A tyrosine in a loop of signal peptidase I from Vagococcus allomyrinae offered a binder both an aromatic face and a hydroxyl group. The starting design, a nanobody, approached it with all three CDRs. Every structure and every change in binding described here was predicted by computer, and none was observed experimentally.

Target sequence: MLLAIGGTVILFLFFYRASGVKGYSMSPTLMNGDLLIVKKQAEIERFNLVQLTLPSGKQQIRRVIGLPGETIIYKEDVLYVNHQPVDEKFIIAEINDRKESGVTFTEDYSTESLKTGPIIPEGCYFVLGDNRPYTTDSRQNGLVTAKEIRGVVQLRLFPFDEIAAF

Starting nanobody: QVQLVESGGGLVRTGGSLRLSCAASGSDLTILGSKWYRQAPGLQREWIATIKDDGDIGYASSVEGRFTGSRENEETVYLYLNNLEPEDTAVYYCEVQLNVGFKSYWGQGTQVTVSS

The predicted pose of the binder on its target:
């Protein structure tokens, strides 16, 4: 009995990690103090939440917006992936609030500003915080590499009344 | 019901300094991030600084090196205006995101006037 439980726990920890949210860069999607389950070796898809370790050692959670081979443009709060508009439903309330004040939630941006050119290279990703006006992310620091991505957030386990899959 | 209280503006001579303050009014409020703007008469509103959620601060090139933002506490941010020039004369606005409603809140503005 104990060996079977121990074996199951070891197998789980081989593939998954528990991780706490610090700060407000992913607000309102994730709040300070949330406890997450992260899958270590997951495929990375658009709009996944990913845990990063930057070269400085700093850990962050960001949302994947741009994948390898893509061009990313933001114009007037509309995301364009390879020149096609893509809905960002997870921030629509914030976008609408900002329209009433005459400002955008996500500032205009284009991957044309990248040193590597407008197309995201293999092994690289364009990532943003959901708290778009106040977060330092790929808009300032450039692309993140696959090595910097420590896993894909699967669910929020705590608070228990806020359990959610991502 | 939630209000921002802006203060610290006024009349100052060229080369002078001011400290603008922006404080959220209410209980259990946290500023998740803030921006400062200014608007001179007849001109478009100009972004001048962003105090980010992690404490990092970005500045417009027109003010970099002269203006410094800071976070005093969870409810209050400051903008220090140094080496002021007559071109800095404007109404200064703070805009914040709070932990309530997750929307933007704007101050009414504070006048800064820089004389020759």
């Amino acid at each position: 009995m104990l060996l079977a439980i121990g074996g199951t726990v070891i197998l789980f920890l081989f593939f998954y990690r528990a991780s706490g949210v610090k700060g407000y860069s992913m607000s309102p999607t994730l709040m300070n103090g949330d406890l997450l389950i992260v899958k270590k070796q997951a495929e990375i898809e658009r709009f996944n939440l990913v845990q990063l370790t930057l070269p400085s050692g700093k850990q962050q959670i960001r949302r994947v917006i741009g994948l390898p081979g893509e061009t990313i443009i933001y114009k007037e709060d509309v995301l364009y992936v390879n020149h096609q508009p893509v809905d960002e439903k997870f921030i629509i309330a914030e976008i609408n609030d900002r329209k009433e004040s005459g400002v955008t939630f996500t500032e205009d941006y284009s991957t044309e500003s990248l040193k590597t050119g407008p197309i995201i290279p293999e092994g690289c990703y364009f990532v943003l915080g959901d708290n778009r006006p106040y977060t330092t992310d790929s808009r300032q620091n450039g692309l993140v590499t696959a090595k910097e991505i420590r896993g894909v957030v699967q669910l929020r386990l705590f608070p228990f009344d806020e359990i959610a899959a991502f | 019901q939630v209000q921002l209280v802006e203060s610290g503006g006024g009349l100052v001579r060229t080369g002078g300094s001011l400290r603008l303050s922006c404080a959220a009014s209410g209980s259990d409020l946290t500023i998740l991030g803030s921006k400062w703007y200014r608007q001179a008469p007849g001109l478009q509103r100009e972004w001048i600084a962003t105090i980010k959620d992690d404490g990092d601060i970005g500045y417009a090139s027109s003010v970099e090196g002269r203006f410094t933002g800071s976070r005093e506490n969870e409810e209050t941010v400051y903008l220090y205006l140094n080496n002021l020039e007559p071109e800095d004369t404007a109404v200064y606005y703070c805009e914040v995101q709070l932990n309530v409603g997750f929307k933007s809140y704007w101050g009414q503005g504070t006048q800064v006037t820089v004389s020759s």

Numbering runs sequentially along each chain, without an antibody scheme. That tyrosine was the target's Tyr134. All changes were made in the nanobody, and each mutant was built on and compared with the working design, the best so far.

## Position 33

Gly33→Val added a branched side chain in CDR1, where glycine had grazed the target's Tyr134. The modelled interaction became much weaker. No reliable pose emerged, perhaps because this spot lacked room or needed glycine's backbone flexibility.

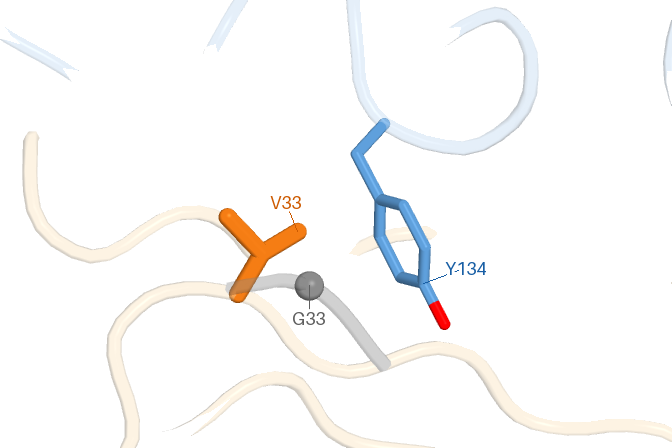
Gly33→Val beside the target's Tyr134, with the old side chain gray, the new one orange and target residues blue. These views use one predicted model apiece and draw its polar contacts as dashes; the text counts only contacts that most of the models share.

## Positions 29 and 97

In Leu29→Phe/Gln97→Phe, the CDR1 leucine had made no lasting target contact, while the CDR3 glutamine had hydrogen-bonded to the target's Asn131 and rested against Tyr134. The modelled interaction strengthened, and this mutant became the working design.

Phe97 lay against both target residues, while Phe29 stayed out of contact. The binder's Phe102 shifted from the target's Pro28 to Tyr24, and its Ser104 traded hydrogen bonds with Asp97 for one with Tyr134. Aromatic packing plausibly helped, though neither change was tested alone.

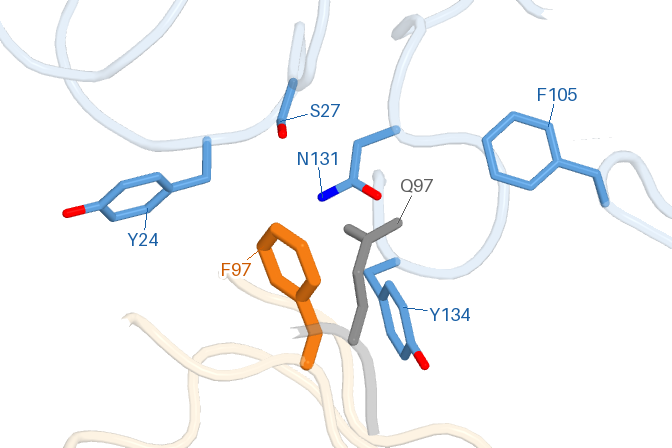
Gln97→Phe among the target's Tyr24, Asn131 and Tyr134.

## Positions 52 and 97

Lys52→Glu/Phe97→Trp replaced a CDR2 lysine lying along the target's Tyr134 and Thr135, and enlarged the ring against Asn131 and Tyr134. The result was a weaker modelled interaction.

Glu52 gained a salt bridge to the target's Arg62 and hydrogen bonds to Thr136, and Trp97 reached Tyr24 and Ser27. However, Glu52 left Tyr134, and the binder's Lys35 lost its backbone hydrogen bond to the target's Pro133. The new contacts apparently did not repay those losses.

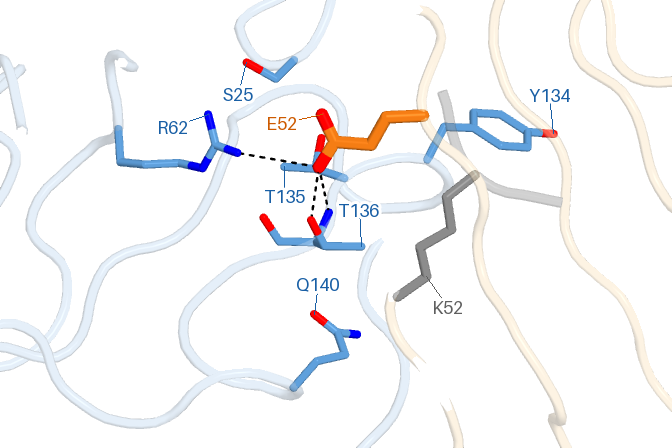
Lys52→Glu with the target's Arg62, Tyr134, Thr135 and Thr136.

## Position 54

Asp54→His removed a CDR2 carboxylate that had hydrogen-bonded to the target's Thr136. The modelled interaction weakened sharply. Histidine found no stable partner, and the binder's Asp53 and Ser104 lost their hydrogen bonds to Tyr134, suggesting that the aspartate had helped seat the loop.

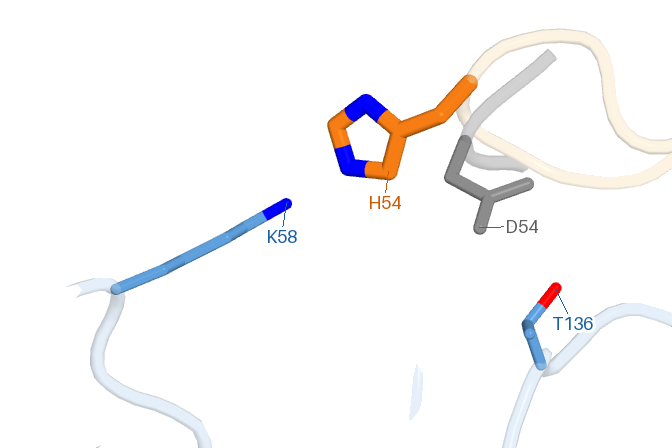
Asp54→His near the target's Lys58 and Thr136.

## Positions 50 and 102

Thr50→Arg/Phe102→Thr altered a CDR2 residue skimming the target's Pro133 and Tyr134, and a CDR3 ring resting on Tyr24 and Met31. A far weaker modelled interaction followed.

Arg50 paired with the target's Glu107, but Thr102 kept only Met31. The binder's Lys35 lost its bond to Pro133 and sat near the target's Arg98. Charge repulsion and reduced packing may both have contributed.

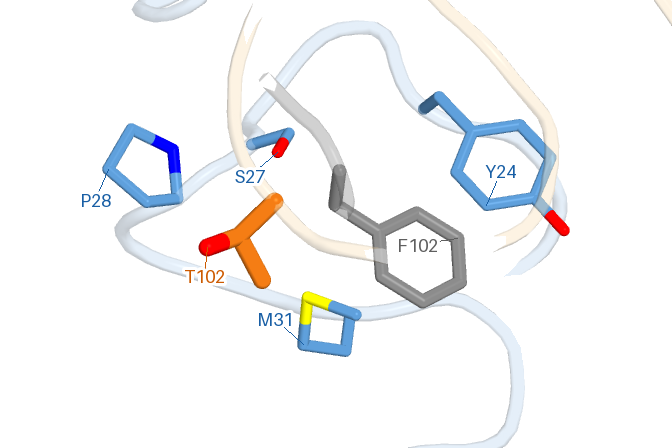
Phe102→Thr beside the target's Tyr24, Pro28 and Met31.

## Positions 34 and 97

Ser34→Lys/Phe97→His changed a CDR1 serine at the edge of the target's Tyr134 and the ring covering Asn131 and Tyr134. The modelled interaction grew weaker.

Lys34 remained marginal, His97 kept only Tyr134, and the binder's Lys35 and Ser104 lost their hydrogen bonds to the target. The smaller, more polar ring may have fitted less well, although the lysine could also have been responsible.

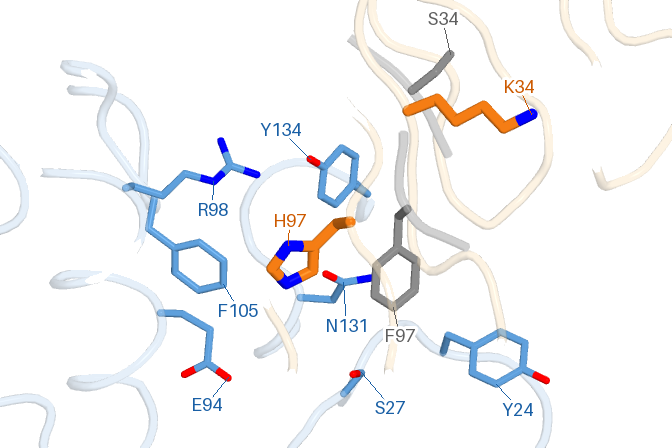
Phe97→His and Ser34→Lys near the target's Asn131 and Tyr134.

## Positions 54 and 102

Asp54→Tyr/Phe102→Ser exchanged the partner of the target's Thr136 and the ring against Tyr24 and Met31. This mutant's modelled interaction was much weaker. Tyr54 made no persistent contact, Ser102 touched only Pro28, and two hydrogen bonds to Tyr134 disappeared. Both ends of the interface had probably loosened.

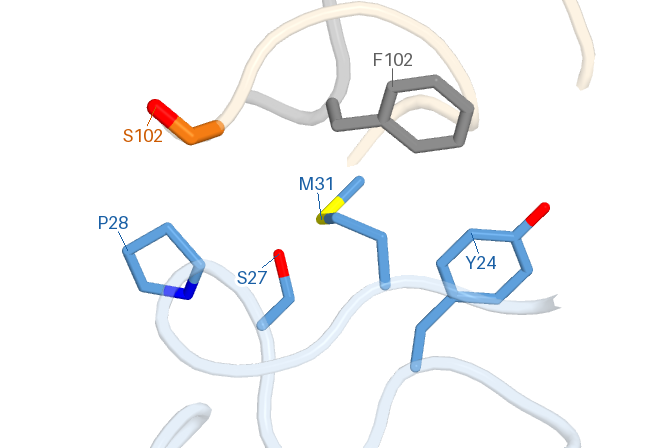
Phe102→Ser with the target's Tyr24, Pro28 and Met31.

## Position 50

Thr50→Ile replaced a hydroxyl with more hydrocarbon at a position just brushing the target's Pro133 and Tyr134. The modelled interaction weakened. Isoleucine only grazed Pro133, while the binder's Lys35 lost that proline and Phe97 lost Asn131. The added bulk may have displaced neighboring contacts.

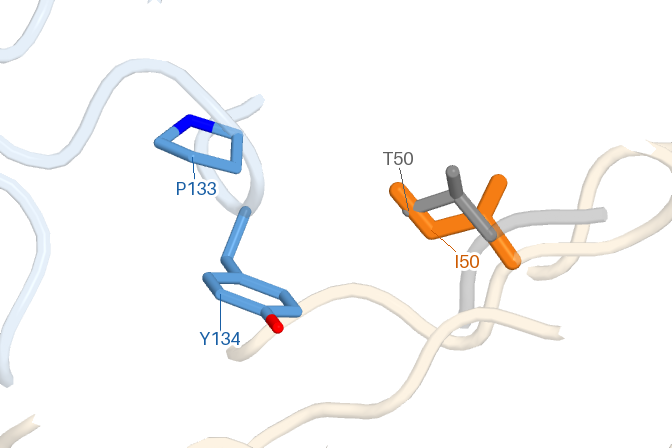
Thr50→Ile next to the target's Pro133 and Tyr134.

## Positions 52 and 53

Before Lys52→Phe/Asp53→Lys, the lysine lay along the target's Tyr134 and Thr135, and the aspartate shared a backbone hydrogen bond with Tyr134. The pair made the modelled interaction far weaker.

Phe52 covered the target's Tyr134 through Thr136, but Lys53 lost contact and the binder's Asp54 released Thr136. Charge reversal may have unseated CDR2, leaving phenylalanine's own effect unresolved.

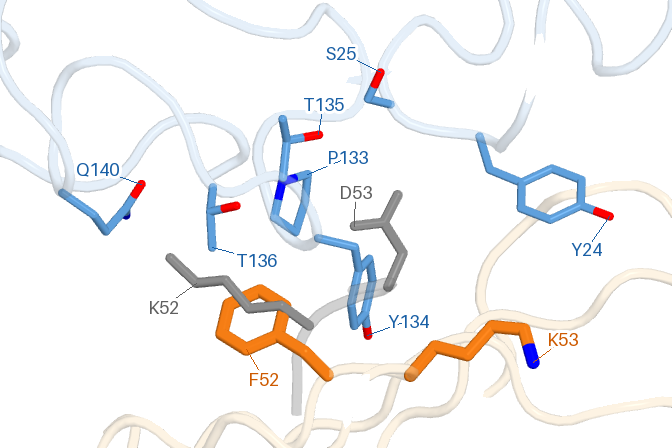
Lys52→Phe and Asp53→Lys by the target's Ser25, Tyr134, Thr135 and Thr136.

## Positions 34 and 99

Ser34→Ala/Asn99→Asp involved a serine in slight contact with the target's Tyr134 and a CDR3 asparagine with no regular partner. The modelled interaction became stronger, and both changes entered the working design. Contacts were essentially unaltered and did not explain the gain.

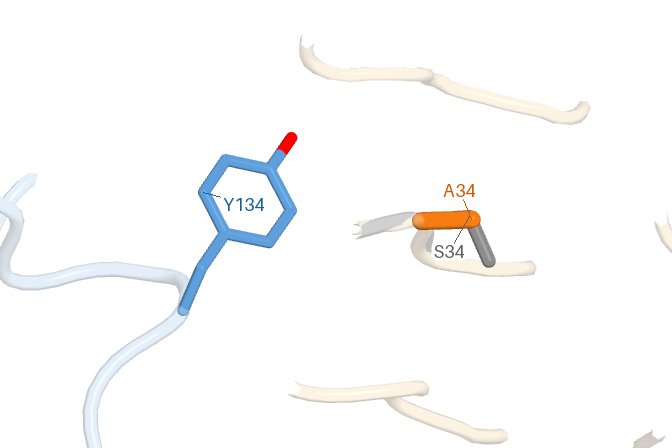
Ser34→Ala beside the target's Tyr134.

## Position 56

Asp56→Asn neutralized a CDR2 residue that had only skirted the target's Thr136. The modelled interaction stayed about the same, and the change was not kept. Asn56 hydrogen-bonded to Thr136, while the framework's Arg45 lost its bond to the target's Ser101 backbone, possibly an even trade.

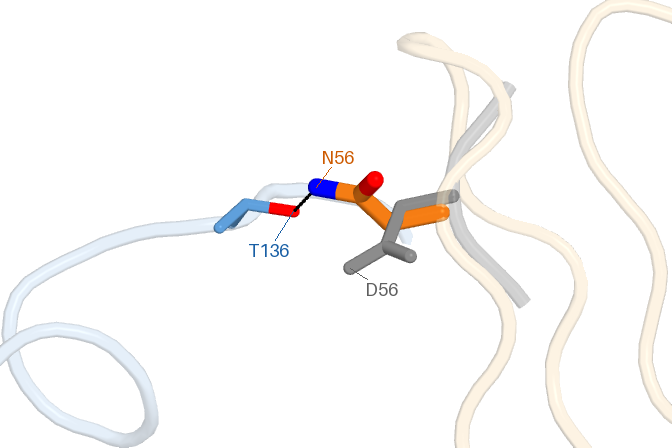
Asp56→Asn near the target's Thr136.

## Position 34

Ala34→Trp put a large ring where alanine had lightly touched the target's Tyr134. The modelled interaction weakened greatly. Tryptophan made no closer contact, and the binder's Lys52 and Ser104 lost Tyr134 while Asp53 lost its bond to the target's Ser25 backbone. The bulk probably shifted the surrounding loops.

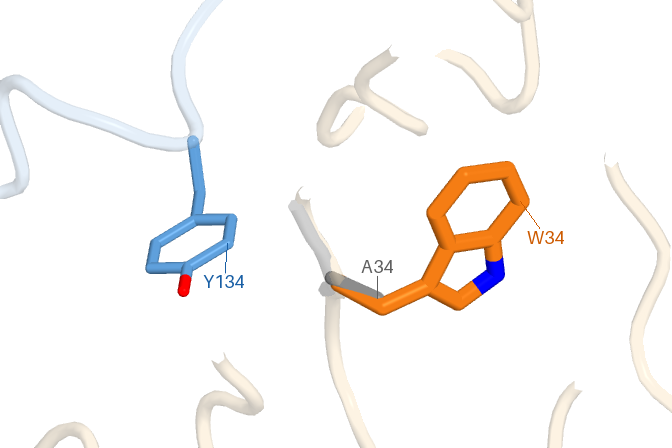
Ala34→Trp beside the target's Tyr134.

## Position 54 again

Asp54→Ile substituted a hydrophobic side chain for the hydrogen-bond partner of the target's Thr136. The modelled interaction was far weaker. Ile54 had no lasting contact, and the binder's Asp53 lost its bonds to Ser25 and Tyr134. Together with the histidine and tyrosine mutants, this suggested a need for a small, acidic side chain.

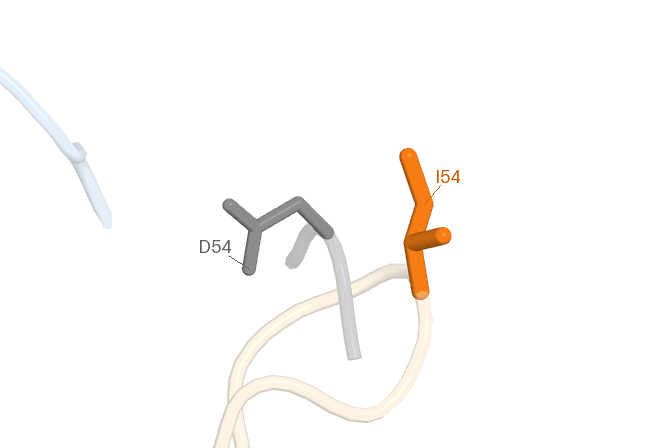
Asp54→Ile with the old binder laid onto the new pose and no target residue close enough to draw.

## Positions 33 and 53

Gly33→Glu/Asp53→Glu changed the glycine bordering the target's Tyr134 and the aspartate bonded to the backbones of Ser25 and Tyr134. The modelled interaction turned much weaker.

Glu33 leaned on Tyr134, but Glu53 merely brushed the target's Tyr24, and the binder's Lys52 lost Tyr134 and Asp54 lost Thr136. Crowding at position 33 would fit the valine result, though lengthening residue 53 may also have mattered.

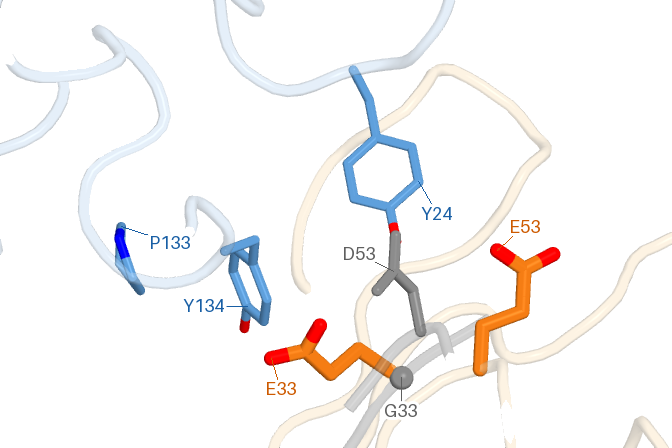
Asp53→Glu and Gly33→Glu near the target's Tyr24, Pro133 and Tyr134, with the old binder laid onto the new pose.

## Position 52

Lys52→Tyr replaced a side chain that, in this working design, lay against the target's Tyr134 and Thr136 and hydrogen-bonded to Gln140. A stronger modelled interaction resulted, and the change was carried forward.

Tyr52 preserved those contacts and added Thr135, while the binder's Asp54 settled against Thr136. Tyrosine probably suited the site by combining a broad, rigid surface with a polar tip.

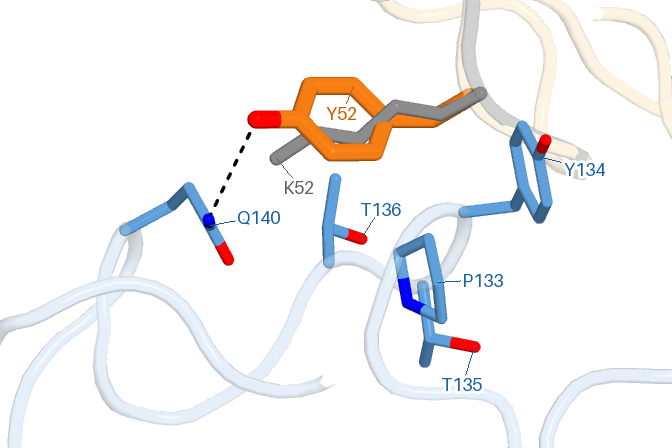
Lys52→Tyr along the target's Tyr134, Thr135, Thr136 and Gln140.

## Position 52 again

Tyr52→Leu removed the ring that spanned the target's Tyr134 through Thr136 and the hydroxyl within reach of Gln140. The modelled interaction became far weaker.

Leucine touched the same stretch but could not bond to Gln140, and the binder's Asp53 and Asp54 lost hydrogen bonds to Tyr134 and Thr136. Hydrophobic contact alone seemed insufficient.

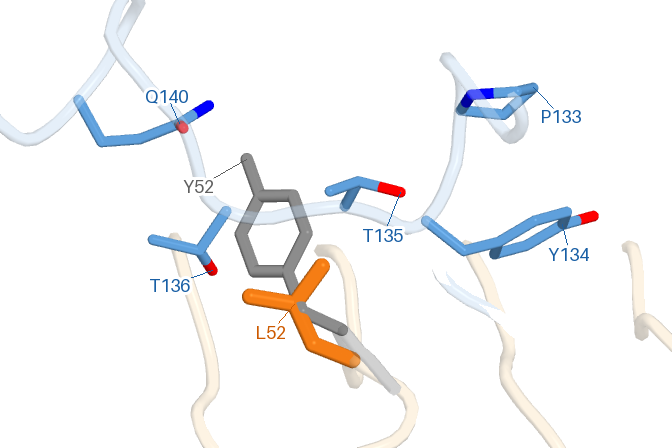
Tyr52→Leu with the target's Tyr134, Thr135, Thr136 and Gln140.

## Positions 35 and 50

In Lys35→Val/Thr50→Tyr, the CDR1 lysine had bonded to the target's Pro133 backbone and lain against Pro133 and Tyr134, while the threonine had grazed Pro133. The modelled interaction weakened substantially.

Val35 kept the packing without the hydrogen bond, Tyr50 found no partner, and the framework's Trp106 lost its bond to the target's Ser101. Either the missing amine or the added bulk could have been responsible.

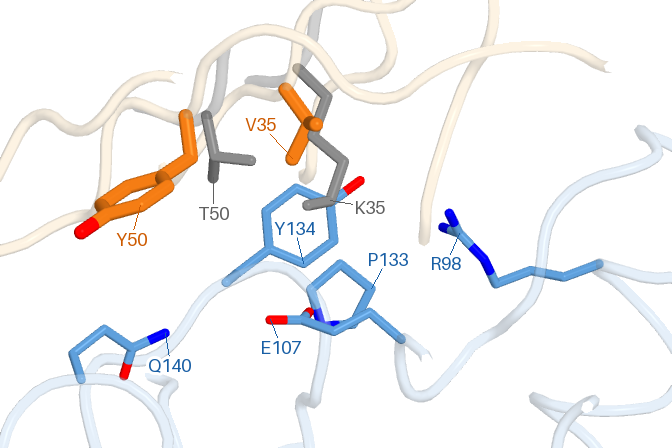
Lys35→Val and Thr50→Tyr near the target's Pro133 and Tyr134.

## The final design

The best design carried Leu29→Phe/Ser34→Ala/Lys52→Tyr/Gln97→Phe/Asn99→Asp. Its modelled interaction was much stronger than the starting design's, and its interface was predicted with confidence.

Final nanobody: QVQLVESGGGLVRTGGSLRLSCAASGSDFTILGAKWYRQAPGLQREWIATIYDDGDIGYASSVEGRFTGSRENEETVYLYLNNLEPEDTAVYYCEVFLDVGFKSYWGQGTQVTVSS

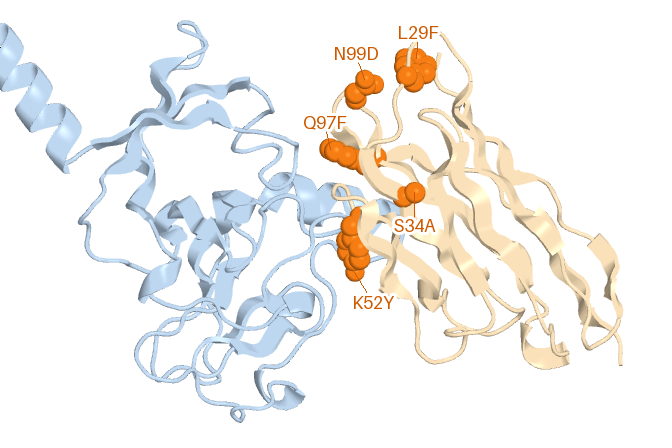
The final complex, with the target pale blue, the binder pale orange and side chains differing from the start as orange spheres.

## What the target wanted

The predictions favored surrounding the target's Tyr134 with packing and hydrogen bonds. On the binder, that meant phenylalanine at 97, a ring with a polar tip at 52, and lysine at 35 reaching the target's Pro133 backbone. Short acidic residues suited 53 and 54, with Asp54 engaging the target's Thr136 and, in the final design, Lys58. Phe102 covered the target's Tyr24 and Met31, although it was only ever changed in pairs. The binder's Glu95, Tyr37, Arg45 and Trp106 contacted the target's Arg98, Ser101 and Val103 between them, but were never varied.

The predictions disfavored bulk at binder positions 33, 34 and 50, loss of the aspartate at 54, and leucine at 52. New salt bridges did not rescue mutants that lost their hold on the loop around the target's Tyr134.